An arginine stood out on the target, a YbhB/YbcL family Raf kinase inhibitor-like protein from Actinomycetota. It sat in a loop that also carried an aspartate, two phenylalanines and another arginine, placing charged and aromatic surfaces side by side. All structures and binding outcomes described here were computed, not measured.

Target sequence: MDYITLRSPAFSDHTPIPAEYAHAQGDVSPPLVWSPPPGAVAELALICEDPDAPAGTFVHWLLAGIDPDAGGVEAGGVPEGAAVGRNDFGFRGYGGPHPPVGDDPHRYVFRLYGLSGATGLKDGFTADDFRTAVEGKTVASGALVGTYGR

Starting minibinder, 91 residues: GKENLTPKELMNALYFIWVFAREGNLEKSRELFEHLMEADLSEEAKETFEELFKEIKKDPEKARESLKELAKKYIEQGKPVFENLIKLLEG

Here is the predicted structure of the unmutated complex.
Amino acid sequence: MDYITLRSPAFSDHTPIPAEYAHAQGDVSPPLVWSPPPGAVAELALICEDPDAPAGTFVHWLLAGIDPDAGGVEAGGVPEGAAVGRNDFGFRGYGGPHPPVGDDPHRYVFRLYGLSGATGLKDGFTADDFRTAVEGKTVASGALVGTYGR
Amino acid sequence: GKENLTPKELMNALYFIWVFAREGNLEKSRELFEHLMEADLSEEAKETFEELFKEIKKDPEKARESLKELAKKYIEQGKPVFENLIKLLEG
């Protein structure tokens, strides 16, 4: 399994996500950049999850159909041609952190998957669709963790 | 397009509509409510959620009990994830 370096210009791994990317501040996605994936990768797919959420893992962001040569995504952006999934707030796109006041900061895990074949996913796909599509096709991956507390 | 919400998505939408209203952010609460109402919902569900949102805007603390009762109804309909909504509303 090959490795993709995933990072953000806005925060470092295991450091706080700036409040401007939080749910209350308008759900602007943080910028991401990543290393070139291996040549076997036909499509990139991205998920952001909070495993610390009180009702079980909470999905904040789903993207599929990302061009392997994209290199990243700007703040608030979507890579051209990418399919945008429905997050656990119930809408398409990125929903920012809004952990309960008083919890220890939650981890927001961004995972980028390099897939050996096309997923065929369309706008409005679900987290279950995402998990099914990446299973058995993942040939490279990377992770970035941001934290957020209130 | 037509989008059916999963029980987990519906539970989360209702919870955050309430959370933001309780925190005084009615703009965000309304934004989430409008997203919910764009889903493929039965007429009965639309009427239920419209009435609930009026209660939430008027008095989020009193609306907590209406949300719990709705959660119990969904649990009875075979949607056990709504047990989590009751826990979240208590917490």
């Amino acid at each position: 399994m090959d490795y993709i370096t995933l990072r953000s210009p806005a925060f470092s791994d295991h450091t706080p996500i700036p409040a401007e990317y939080a749910h209350a501040q308008g759900d602007v996605s943080p910028p991401l950049v990543w290393s070139p994936p291996p040549g076997a990768v036909a499509e990139l797919a991205l998920i952001c999850e909070d495993p610390d959420a009180p009702a079980g893992t909470f999905v904040h962001w789903l993207l599929a159909g990302i061009d392997p040569d994209a290199g990243g995504v700007e703040a608030g952006g979507v890579p051209e041609g990418a399919a945008v999934g429905r997050n656990d707030f119930g809408f398409r796109g990125y929903g920012g952190p809004h952990p309960p006041v008083g919890d220890d900061p939650h981890r927001y895990v961004f995972r980028l998957y390099g897939l050996s074949g096309a997923t065929g996913l369309k706008d409005g796909f679900t987290a279950d669709d995402f998990r099914t599509a990446v299973e058995g096709k993942t040939v490279a991956s990377g992770a970035l963790v941001g934290t957020y507390g209130r | 397009g037509k989008e059916n919400l999963t029980p987990k998505e519906l539970m989360n939408a209702l919870y955050f509509i309430w959370v933001f209203a309780r925190e005084g952010n009615l703009e965000k609460s309304r934004e989430l409510f409008e997203h919910l109402m764009e889903a493929d919902l039965s007429e009965e569900a639309k009427e239920t959620f419209e009435e609930l949102f009026k209660e939430i805007k008027k008095d989020p603390e009193k609306a907590r009990e209406s949300l719990k009762e709705l959660a119990k109804k969904y649990i009875e309909q075979g949607k056990p994830v709504f047990e989590n909504l009751i826990k979240l509303l208590e917490g």

That arginine, the target's Arg86, met the binder's N-terminal loop and the beginning of helix 1. The helix ran on past the target's Phe58 and Phe89 toward His98 and Arg150. Helix 2 reached the target's His23, Asp27 and Phe91, while helix 5 rested against its Pro54 and Ala55.

The first round made E3D in the binder's N-terminal loop, where Glu3 had formed salt bridges with the target's Arg86 and Arg92. Predicted binding improved greatly over the starting design, and the mutation was kept. Asp3 retained the bridges and also lay against Arg86, so the shorter side chain may have drawn the loops closer. Elsewhere, binder Gly1 gained a backbone hydrogen bond to target Arg92, and binder Glu31 came near the similarly charged target Asp27.

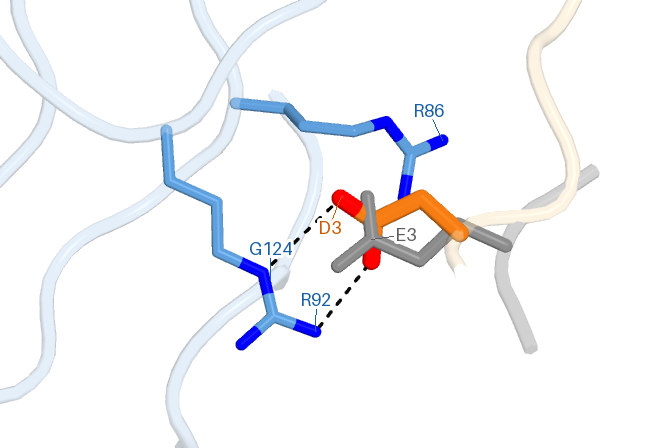
E3D beside the target's Arg86 and Arg92, with the old side chain gray, the new one orange and target residues blue. Only one of the repeated predictions is pictured each time, with dashes for its possible hydrogen bonds; the discussion ignores those that don't recur across predictions.

Next came V19L in helix 1, where Val19 had only grazed the target's His98. The variant was predicted to be affinity-lowering relative to the best design so far. Leu19 made no firmer contact, suggesting that the helix had to accommodate extra bulk for nothing in return.

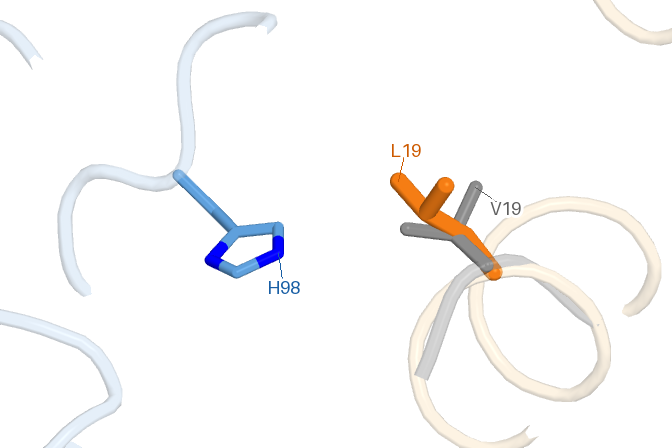
V19L near the target's His98.

G1M replaced the binder's first residue, whose backbone had hydrogen-bonded to the target's Arg92. This variant was predicted to associate less readily than the E3D design. Met1 only brushed Arg92, although binder Lys28 gained a hydrogen bond to target His23. The loss at the terminus may have outweighed that gain.

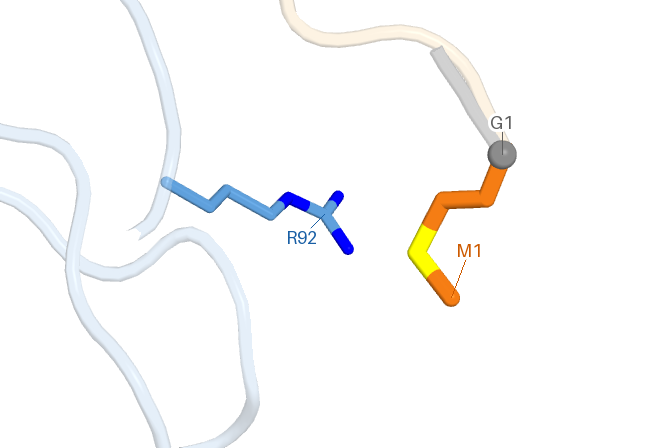
G1M near the target's Arg92.

N12G removed a helix 1 side chain that had rested on the target's Phe58 and Asp88 and hydrogen-bonded to the Asp88 backbone. Modelled binding improved greatly, making E3D with N12G the best design so far. Gly12 barely reached target Asp88 and Phe89. However, binder Lys8 now packed against target Asp88 and binder Leu88 against target Ala55, while binder Glu9 left target Gly90. Glycine usually destabilizes a helix, but here it probably let the surrounding surfaces settle together.

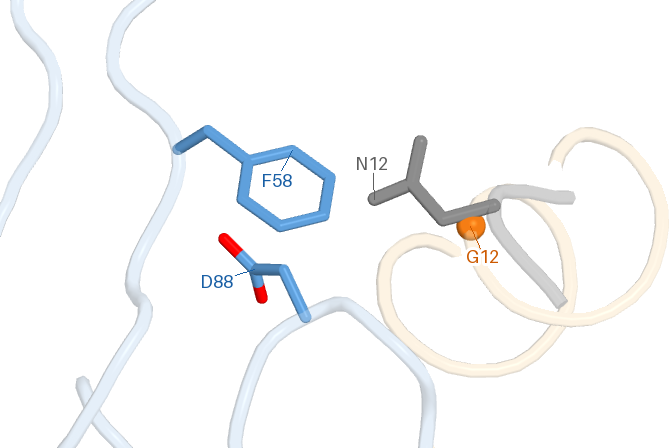
N12G beside the target's Phe58 and Asp88.

L5P altered the N-terminal loop, where Leu5 had lain against the target's Arg86 and Gly90. The prediction marked it as strongly affinity-lowering, and no reliable bound arrangement emerged. Proline restricts the backbone and lacks an amide hydrogen, so it may have distorted the loop as well as removing the leucine's packing.

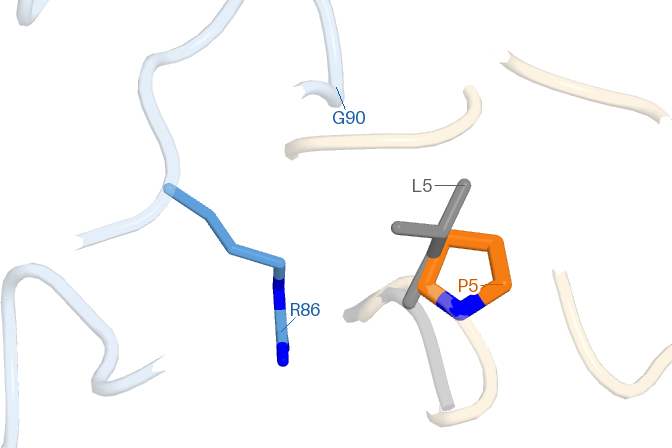
L5P with the target's Arg86 and Gly90.

The following round tried A13K in helix 1, where Ala13 had lightly touched the target's Asp88 and Phe89. The variant was expected to associate far less readily than the best design so far and could not be placed confidently. A lysine near an aspartate can look attractive, but there was probably no room for so long a side chain.

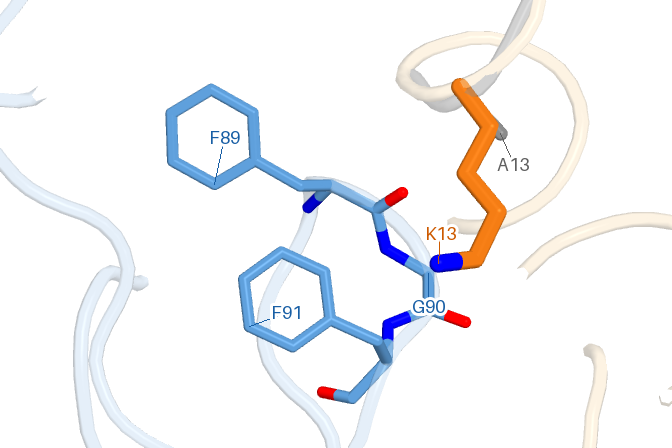
A13K with the target's Phe89, Gly90 and Phe91.

K28R exchanged one positive residue for another in helix 2. Lys28 had packed against the target's His23, hydrogen-bonded to its backbone and formed a salt bridge with target Asp27. Predicted binding held about steady, and the mutation was not kept. Arg28 only skimmed target His23, Ala24, Gly26 and Asp27, but binder Glu31 no longer sat close to Asp27. Reduced repulsion may have offset the looser contacts.

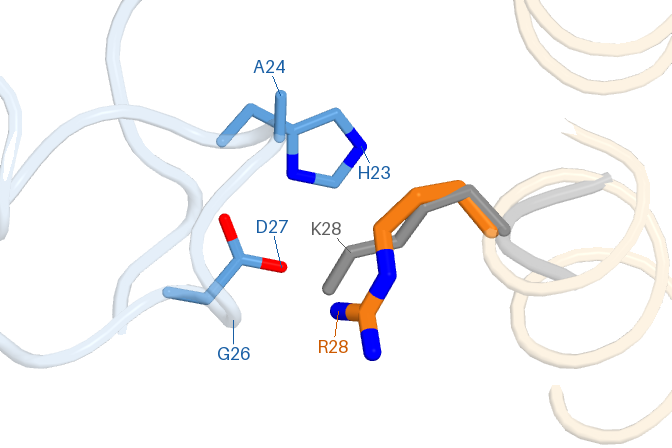
K28R beside the target's His23, Ala24, Gly26 and Asp27.

G1L returned to the terminus, where Gly1 by now made only glancing contact with the target's Arg92. The computed effect was affinity-lowering. Leu1 found no stable partner on the target, and so small a change in contacts did not clearly explain the decline.

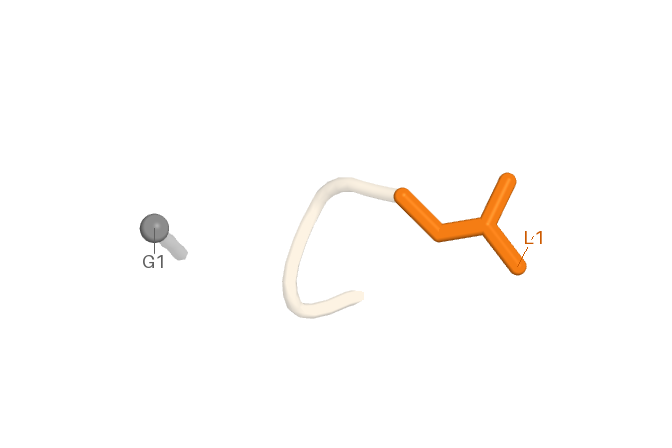
G1L at the binder's N-terminus.

K28L put a hydrophobic residue in place of the lysine that had engaged the target's His23 and Asp27. The variant was predicted to associate far less readily than the best design so far, with no dependable placement. Leucine's side chain could supply neither a charge nor a hydrogen bond. Since arginine had been tolerated, this position appeared to need a positive, polar group.

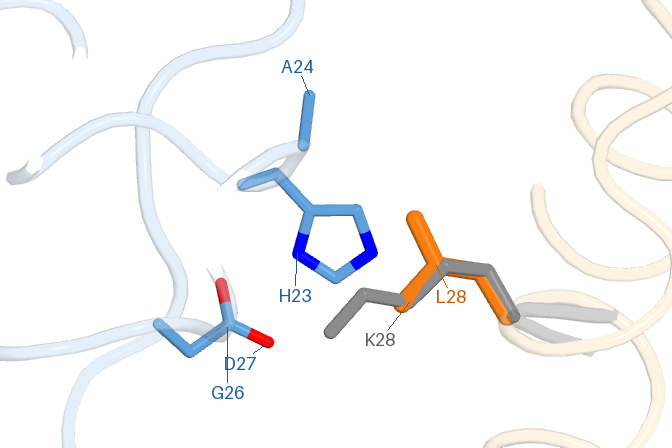
K28L with the target's His23, Ala24, Gly26 and Asp27.

E23Q neutralized the binder's Glu23 in helix 1, which had hydrogen-bonded to the target's His98 and paired with its Arg150. Modelled binding deteriorated sharply, leaving the bound arrangement uncertain. Glutamine has nearly the same shape as glutamate and can still form hydrogen bonds, so the lost salt bridge was the likeliest cause.

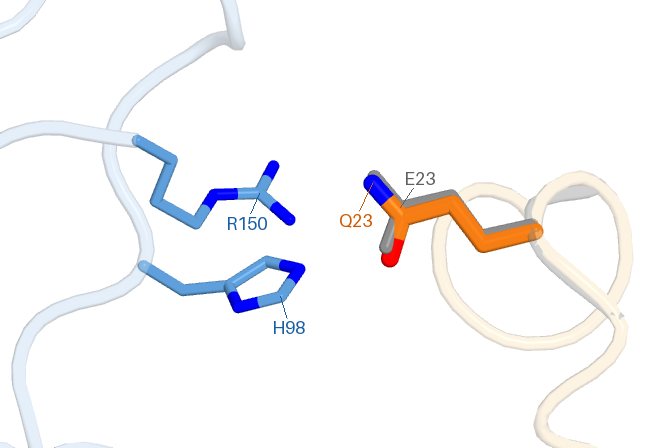
E23Q with the target's His98 and Arg150.

One helical turn away, F20Q replaced a ring that had rested against the target's His23 and His98. The variant was predicted to be strongly affinity-lowering, and its contacts could not be assigned with confidence. A flexible, polar amide was presumably a poor substitute for a broad, flat surface against the histidines.

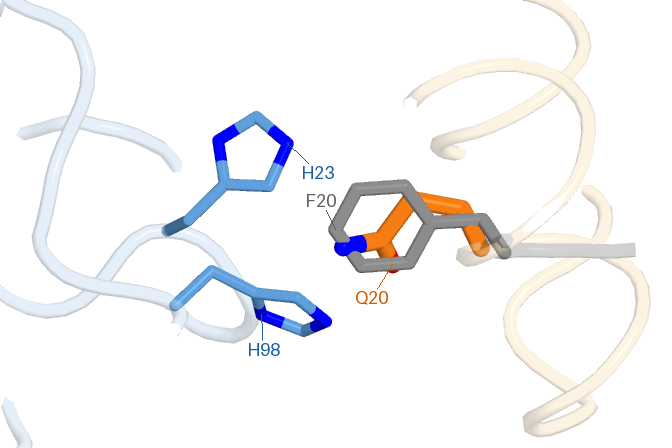
F20Q with the target's His23 and His98.

F20A cut the same histidine-facing side chain down to a methyl group. This variant was expected to associate far less readily than the best design so far, again without a trustworthy complex. Alanine suits helices well, so the two substitutions together pointed to the missing ring more than to any peculiarity of glutamine.

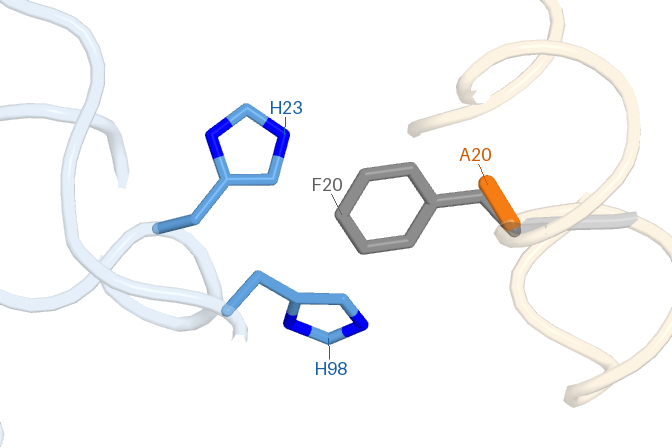
F20A with the target's His23 and His98.

E9Y introduced an aromatic residue early in helix 1, where Glu9 had lain along the target's Arg86 and formed a salt bridge with it. Predicted binding fell steeply, and no convincing arrangement was found. Tyrosine can stack on arginine, but here it probably gave up the charge pairing while crowding the target's loop.

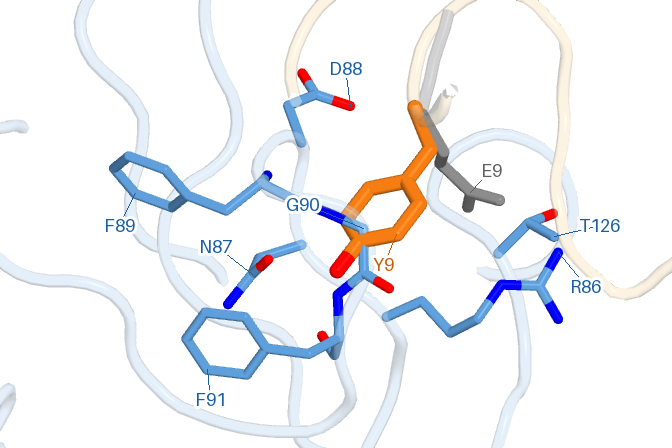
E9Y with the target's loop from Arg86 to Phe91.

In helix 2, H35F changed the histidine that had leaned on the target's Phe91. The computation classed it as strongly affinity-lowering and gave no reliable placement. Two phenylalanines might have been expected to pack well, so the earlier contact did not explain this result. Histidine's polarity or smaller ring may have mattered.

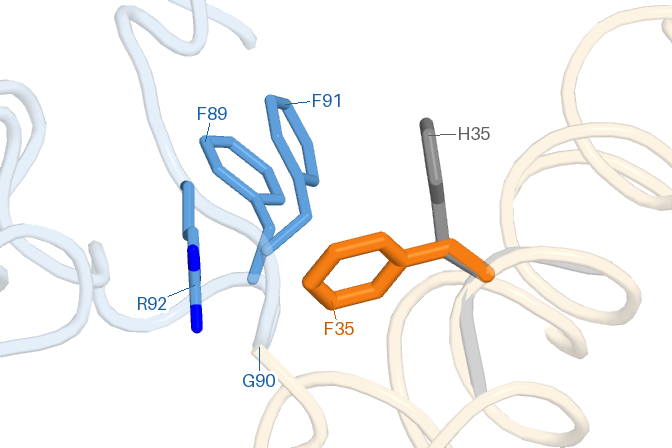
H35F with the target's Phe89, Gly90, Phe91 and Arg92.

G12Y placed a large ring where Gly12 had just reached the target's Asp88 and Phe89. The variant was predicted to associate less readily than the best design so far. Tyr12 packed against target Ala55 and Phe58, but the binder sat differently on the target. As with the original asparagine, a side chain here seemed to make contacts at the expense of the overall fit.

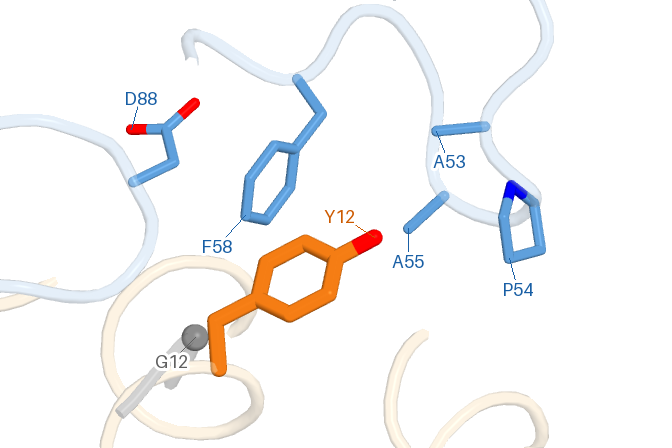
G12Y near the target's Ala55, Phe58 and Asp88.

G1M was then tried again, now in the design carrying N12G, where Gly1 only brushed the target's Arg92. Modelled binding held roughly steady, and glycine was retained. Met1 made a backbone hydrogen bond to Arg92, the contact that the same mutation had removed earlier. Its effect therefore seemed to depend on how the rest of the binder was seated.

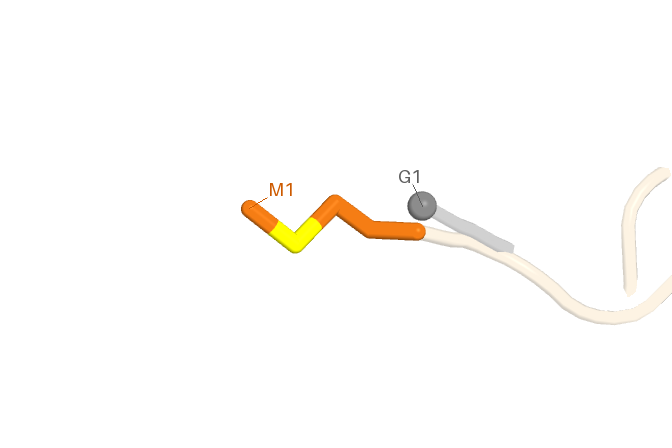
G1M at the binder's N-terminus.

F33Y added a hydroxyl to Phe33, a helix 2 residue with no consistent target contact. The predicted effect was strongly affinity-lowering. Tyr33 did not engage the target either, and binder Leu5 lost its packing against target Gly90. The contacts hardly accounted for so large a drop, although the hydroxyl might have disturbed the binder's own packing.

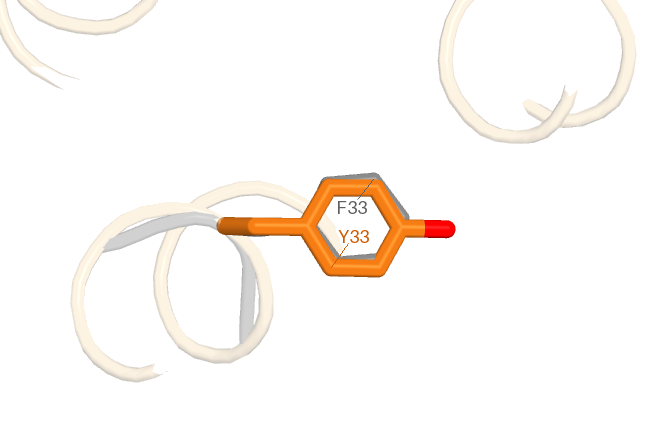
F33Y in the binder's helix 2.

G1S gave a small polar side chain to the terminal residue that had grazed the target's Arg92. The variant was expected to associate about as readily as the best design so far and was not adopted. Ser1 touched Arg92 just as lightly, consistent with an essentially unchanged interface.

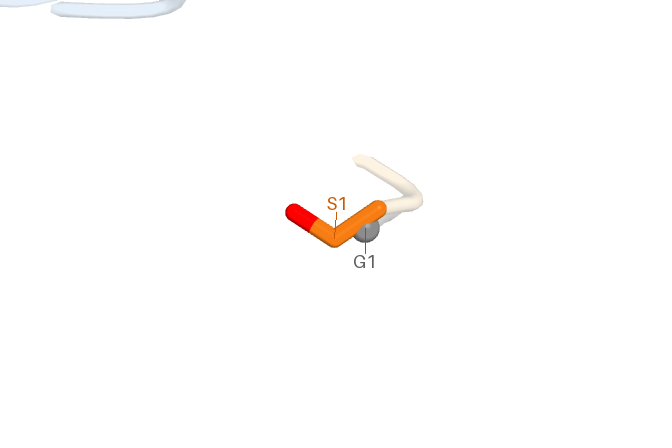
G1S at the binder's N-terminus.

The best design overall carried E3D and N12G. It was predicted to bind far better than the starting design, and its interface was modelled with confidence.

Final sequence: GKDNLTPKELMGALYFIWVFAREGNLEKSRELFEHLMEADLSEEAKETFEELFKEIKKDPEKARESLKELAKKYIEQGKPVFENLIKLLEG

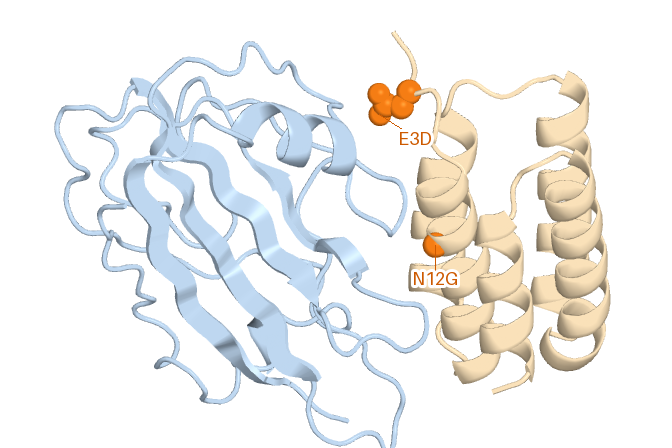
The final complex, with the target pale blue, the binder pale orange and the changes E3D and N12G as orange spheres.

Taken together, the predictions favored a binder that matched the target's charges. Aspartate was preferred to glutamate at binder position 3, facing target Arg86 and Arg92, while glutamates at positions 9 and 23 suited target Arg86 and Arg150, respectively. Position 28, near target His23 and Asp27, accepted lysine or arginine. For packing, the predictions favored binder Leu5 against target Arg86 and Gly90, binder Phe20 against the target's histidines, and binder His35 against target Phe91. The binder's Asn4, Lys8, Phe16, Leu32, Asn84 and Leu88 also lined the interface, but their preferences went untested.

Where helix 1 passed the target's Asp88 and Phe89, the predictions favored very small residues, with glycine at position 12 and alanine at 13. They argued against adding bulk there or at position 19, removing the paired charges or the Phe20 ring, and introducing proline at 5, tyrosine at 33 or phenylalanine at 35. At position 1, nothing tried was predicted to improve on glycine.